Researcher: The target is Suppressor of kinetochore protein mutant, from Alveolata: MSDDAAAVKVRTSDGVVVSIPLKAACFSILVKNMVDDASGSINDEEIPLPNVSSKILNKVVQWCEYHVNNPVSVINKPLKMGGRLRDNGVSEWDDKFLELPEKELFDVMLAANFMDIKPLLELCCASLFI

The starting nanobody, numbered sequentially, is: DVQLVESGGGLVQPGGSLRLSCAASGRAFSDLNMGWFRQAPGKEREFVVAISRGGTTYDAVSLEGRFTISRDNAKNTVYLQINSLRPEDTAVYYCASWASPSGAIGYTADDYDYWGQGTLVTVSS

Modelled complex:
Amino acid sequence: MSDDAAAVKVRTSDGVVVSIPLKAACFSILVKNMVDDASGSINDEEIPLPNVSSKILNKVVQWCEYHVNNPVSVINKPLKMGGRLRDNGVSEWDDKFLELPEKELFDVMLAANFMDIKPLLELCCASLFI
Amino acid sequence: DVQLVESGGGLVQPGGSLRLSCAASGRAFSDLNMGWFRQAPGKEREFVVAISRGGTTYDAVSLEGRFTISRDNAKNTVYLQINSLRPEDTAVYYCASWASPSGAIGYTADDYDYWGQGTLVTVSS
């Protein structure tokens, strides 16, 4: 099995098993630490995500999958309030990714925090407070 | 537009296995999220499994890991491997896709833009 075929299984709060390619999954430090702790049986264990629904995880995974092959934006600081995220160094793809209802964006932010996906967390925070 | 054609359905014995194929055409297959649904007689179309363009798979826990989705981007084809077949798996199986980069993997038929004709799987009782 090649490294590209390796995957990490997670179980969402609503009972969906999601098998995420390792490269995308490793944006999450939570997942990466559990992979590092596992002794060669990574594909057999389901990592519980008791506070992340499958709907929200789908958005998180979409972001992670895109950025496997595309650089993560570096957000300019200080943020220019009242402007667009694209004026603060956020790519067009990330800007469009963040076009979500505010409640959903907040839930993505919470999931990114729980899963320890720092660049996604920073992106969501910037979007919510600009 | 995307055209999807399923194949591989048929009559199988309980405990057997079957592999369904879905050939896609019409736009870049590597940009498509793909899913399998099924519809038993008298029931609504039910989510089975899905695979994102990036290779992430989504399984309903109720199906106990008996259904495995995979994709071969070189052949523009998605597969459904069905193991340990049971009579309750008898249904028409549909391949579906959506191309929107902003869409999340969905669990209802309304989340999918394109559909195949379906292929019948019958598990003898």

Modeller: All structures and outcomes here are computed predictions, plausible but unconfirmed by measurement.

Researcher: The first round is A104G in CDR3, where Ala104 grazes target Asn58 and Lys59. What happens?

Modeller: It scores above the start and becomes the working design. Gly104 only brushes target Asn58, so the benefit may come from backbone freedom.

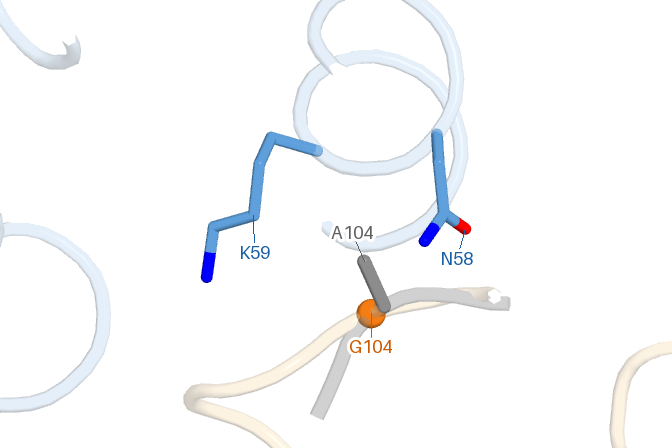
A104G near target Asn58 and Lys59, with the old side chain gray, the new residue orange and target residues blue. The close-ups each come from a single predicted structure, whose polar contacts are dashed; only those that persist from model to model count as bonds in the text.

Researcher: What about G54N with Y58Q in CDR2? Gly54 skims target Pro21 and Glu65. Tyr58 rests against target Val16, Val18 and Asn58, hydrogen-bonding to the last.

Modeller: The pair scores far below the working design, and no reliable binding pose emerges. Stripping an aromatic ring from the valines may be responsible, but neither edit is isolated.

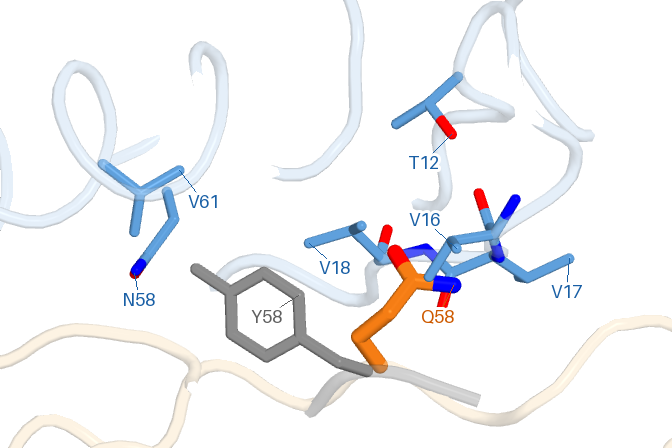
Y58Q laid onto the earlier pose, near target Val16, Val18 and Asn58.

Researcher: And T108E in CDR3? Thr108 has no lasting contact with the target.

Modeller: It scores about level, so threonine stays. Glutamate finds no consistent partner either, which probably explains the indifference.

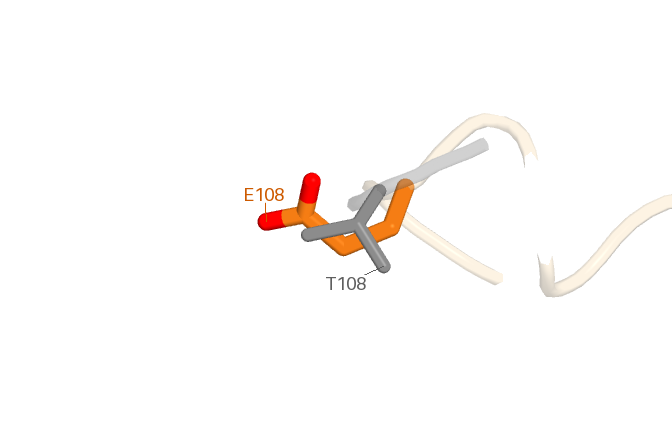
T108E, with no target residue close enough to draw.

Researcher: Next come R53W and G54A. Arg53 has no regular partner, and Gly54 lightly touches target Pro21 and Glu65.

Modeller: This variant is predicted to bind more tightly, and both edits carry forward. Both new side chains lie against target Glu65, although binder Thr56 loses its backbone hydrogen bond there. They plausibly cover the glutamate's nonpolar stem.

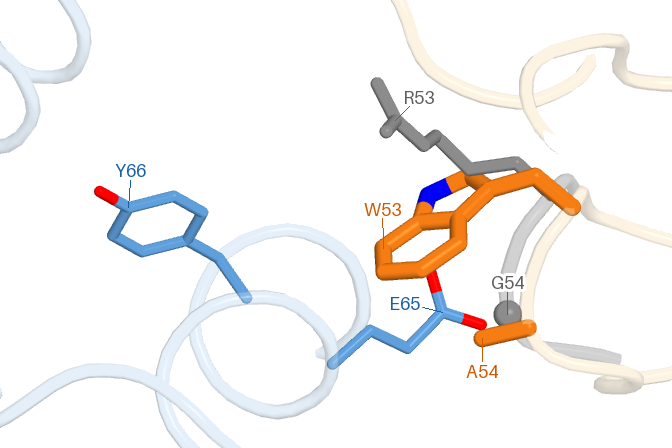
G54A and R53W beside target Glu65 and Tyr66.

Researcher: How do T56R and Y107S fare? Thr56 nestles against target Ile20 and Val61 and hydrogen-bonds to Glu65, while Tyr107 in CDR3 leans on target Ser54.

Modeller: They are far inferior by the score, leaving the binder's placement uncertain. Arginine may be too long for threonine's partly hydrophobic niche, though losing the tyrosine ring could also matter.

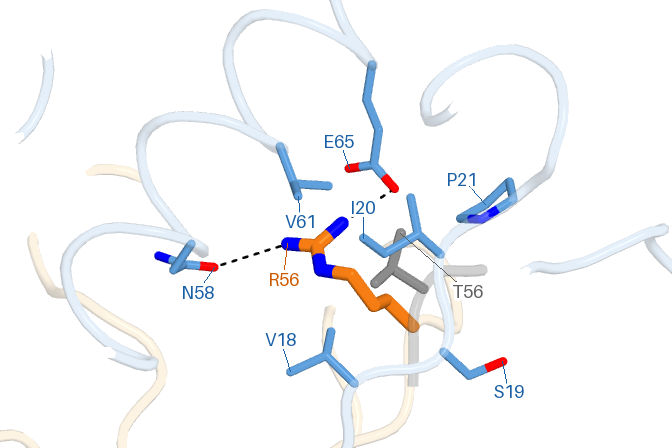
T56R among target Ile20, Val61 and Glu65.

Researcher: And A54V with Y107T? Ala54 sits against target Glu65, and Tyr107 against target Ser54.

Modeller: Together they are expected to reduce affinity. Val54 still meets target Glu65 and Thr107 meets target Val16, but binder Ser102 loses its backbone hydrogen bond to target Lys59. Either branched replacement might shift the loops.

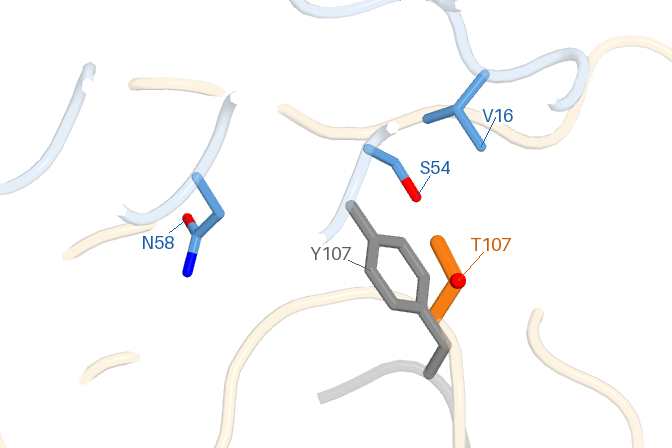
Y107T near target Val16, Ser54 and Asn58.

Researcher: What of S52L with Y58F? Ser52 in CDR2 hydrogen-bonds to target Glu65, and Tyr58 covers target Val16, Val18 and Asn58.

Modeller: Predicted binding is much weaker. Phe58 keeps those neighbours, while Leu52 presses on target Val61 and Glu65 without the hydrogen bond. Contacts appear elsewhere with target Gln62, Glu65 and Tyr66, but the binder's framework Val61 loses its backbone bond to target Gly15. The gains apparently cannot offset losing that bond or one or both hydroxyls.

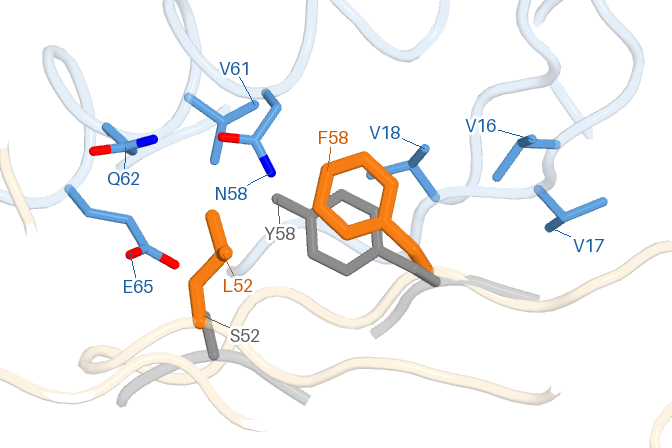
Y58F and S52L with target Val16, Val18, Asn58, Val61 and Glu65.

Researcher: W53R restores the original arginine where Trp53 lies against target Glu65. What follows?

Modeller: It scores below the working design. Arg53 makes no persistent contact, despite the nearby negative charge. This single edit shows that tryptophan contributes, probably through its broad packing surface.

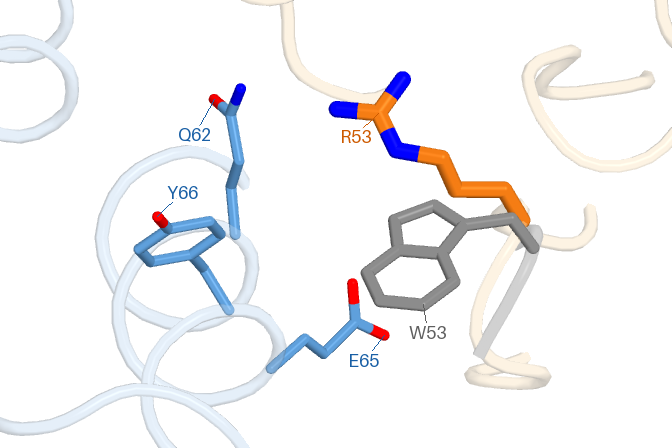
W53R near target Gln62, Glu65 and Tyr66.

Researcher: How about S52R and S102P? Ser52 hydrogen-bonds to target Glu65, and Ser102's backbone to target Lys59.

Modeller: They are predicted to destabilize the complex greatly. Arg52 forms a salt bridge with target Glu65, hydrogen-bonds to Asn58 and contacts Gln62. Pro102 merely grazes target Gln62, and the backbone bond to target Gly15 disappears. Arginine's bulk or proline's rigidity may distort the fit.

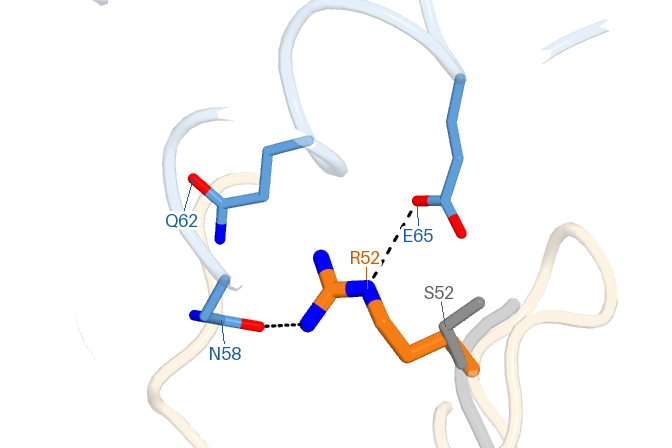
S52R with target Asn58, Gln62 and Glu65.

Researcher: And G55D in CDR2? Gly55 just brushes target Ser19 and Pro21.

Modeller: The score is essentially unchanged, and glycine stays. Aspartate makes the same faint contacts, suggesting that its charge has little to engage.

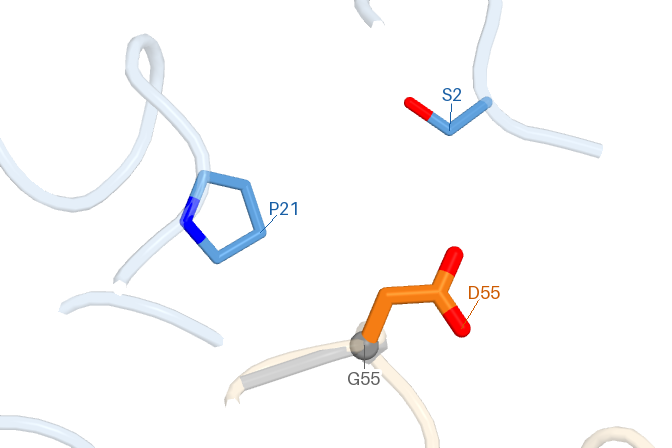
G55D near target Ser2 and Pro21.

Researcher: What about A54N with G55H? Ala54 rests on target Glu65, while Gly55 skims target Ser19 and Pro21.

Modeller: The pair is inferior by the score. Both positions keep their contacts, but binder Tyr58 no longer lies against target Val16. The added bulk may nudge CDR2.

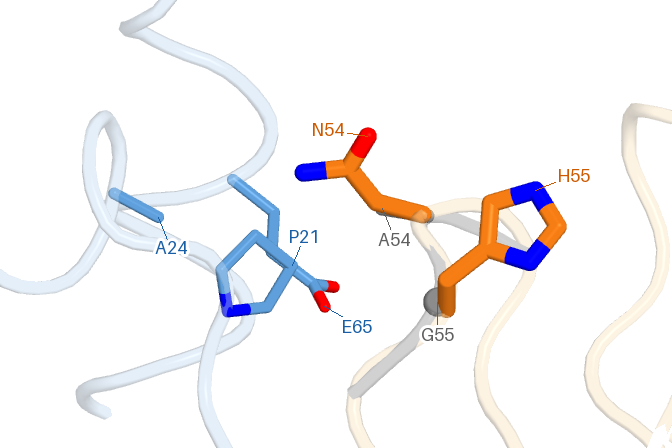
A54N and G55H near target Pro21, Ala24 and Glu65.

Researcher: Next are S52G and Y58L. Ser52 bonds to target Glu65, and Tyr58 lies across target Val16, Val18 and Asn58.

Modeller: This scores far below the working design and yields no dependable pose. Glycine lacks serine's hydroxyl and leucine lacks tyrosine's flat ring, so either could remove an anchor.

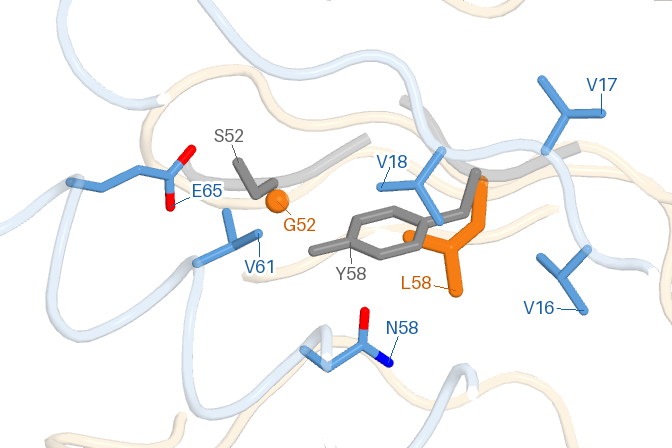
Y58L and S52G with target Val16, Val18, Asn58 and Glu65.

Researcher: And T56Y with G103Q? Thr56 contacts target Ile20, Val61 and Glu65, while Gly103 in CDR3 grazes target Asn58 and Gln62.

Modeller: They are far inferior by the score, and the binder cannot be placed with confidence. I suspect crowding at binder position 56, though glutamine's share is unknown.

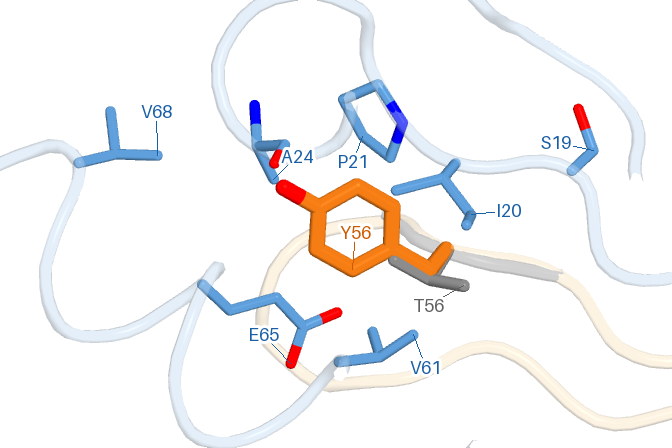
T56Y laid onto the earlier pose, near target Ile20, Val61 and Glu65.

Researcher: What does G103L do alone, given Gly103's light touch on target Asn58 and Gln62?

Modeller: It is expected to enhance affinity and joins the working design. Leu103 only brushes target Lys59 and Gln62, while binder Tyr107 gains a hydrogen bond to target Ser54's backbone. Leucine's own contacts explain little, but it may steady the loop.

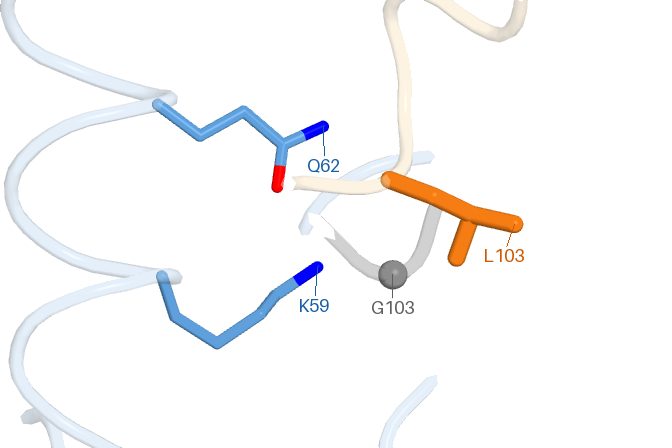
G103L beside target Lys59 and Gln62.

Researcher: And T56M? Thr56 still sits against target Ile20 and Val61 and hydrogen-bonds to Glu65.

Modeller: It scores far below the working design, with no trustworthy pose. Here the position is isolated. Methionine, like arginine and tyrosine, is larger than threonine, suggesting that this site needs a compact residue offering both a nonpolar surface and a hydroxyl.

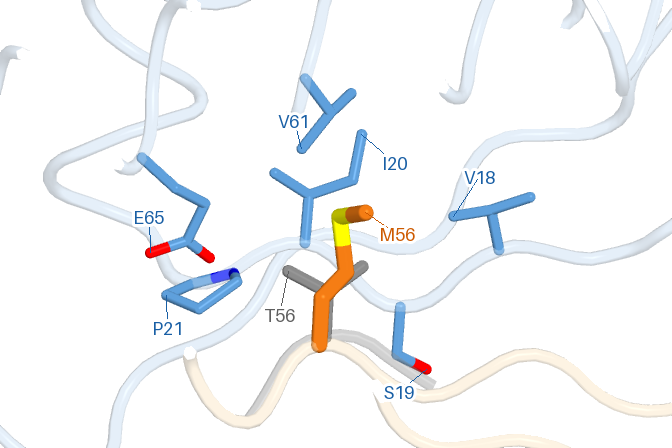
T56M among target Ile20, Val61 and Glu65.

Researcher: What about S102T with Y107R? Ser102's backbone now bonds to target Gln62. Tyr107 rests on target Val16 and Ser54, bonding to the latter's backbone.

Modeller: The variant is predicted to bind more weakly. Thr102 makes backbone hydrogen bonds to target Lys59 and Gln62 and touches Lys96. Arg107 forms a salt bridge with target Asp14 and a hydrogen bond to Ser54, and binder Tyr58 and Val61 gain contacts too. These gains do not explain the result, though lost aromatic packing might.

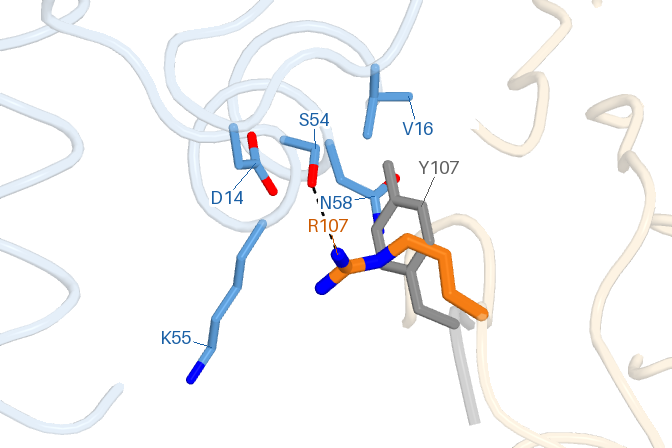
Y107R near target Asp14, Val16 and Ser54.

Researcher: Which design is best overall?

Modeller: The one carrying R53W, G54A, G103L and A104G, which scores far above the start and has a confidently predicted interface: DVQLVESGGGLVQPGGSLRLSCAASGRAFSDLNMGWFRQAPGKEREFVVAISWAGTTYDAVSLEGRFTISRDNAKNTVYLQINSLRPEDTAVYYCASWASPSLGIGYTADDYDYWGQGTLVTVSS

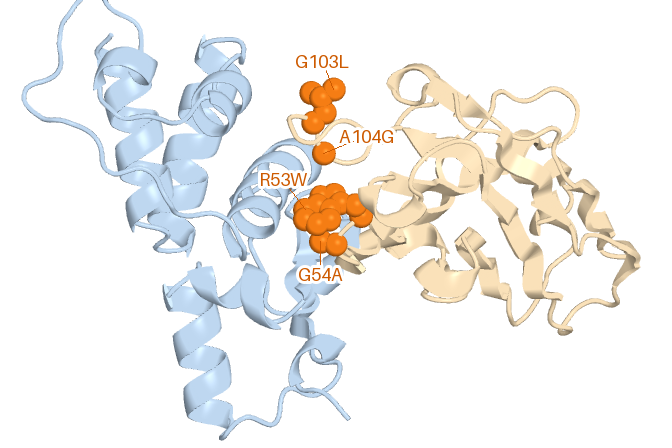
The final complex, with the target pale blue, the binder pale orange and side chains that differ from the start as orange spheres.

Researcher: So what does this target want from a binder?

Modeller: The predictions favor backbone pairing along the target's strand, with binder Thr57, Asp59 and Val61 meeting target Ser19, Val17 and Gly15. On the target's helix, Gln62 and Asn58 hydrogen-bond to the backbones of binder Ser102 and Ile105.

Around target Glu65, they favor small hydroxyl side chains at binder positions 52 and 56, with tryptophan at 53 and alanine at 54 packed alongside. Binder Tyr58 and Tyr107 supply rings for target Val18 and Val16, while leucine at binder position 103 and glycine at 104 probably help through loop shape.

Avoid enlarging binder Thr56 or returning Trp53 to arginine. Replacing binder Ser52 or either tyrosine, or enlarging Ala54, also looks unfavorable, although that evidence comes only from paired edits. Even variants that gain a salt bridge score below those that keep these residues.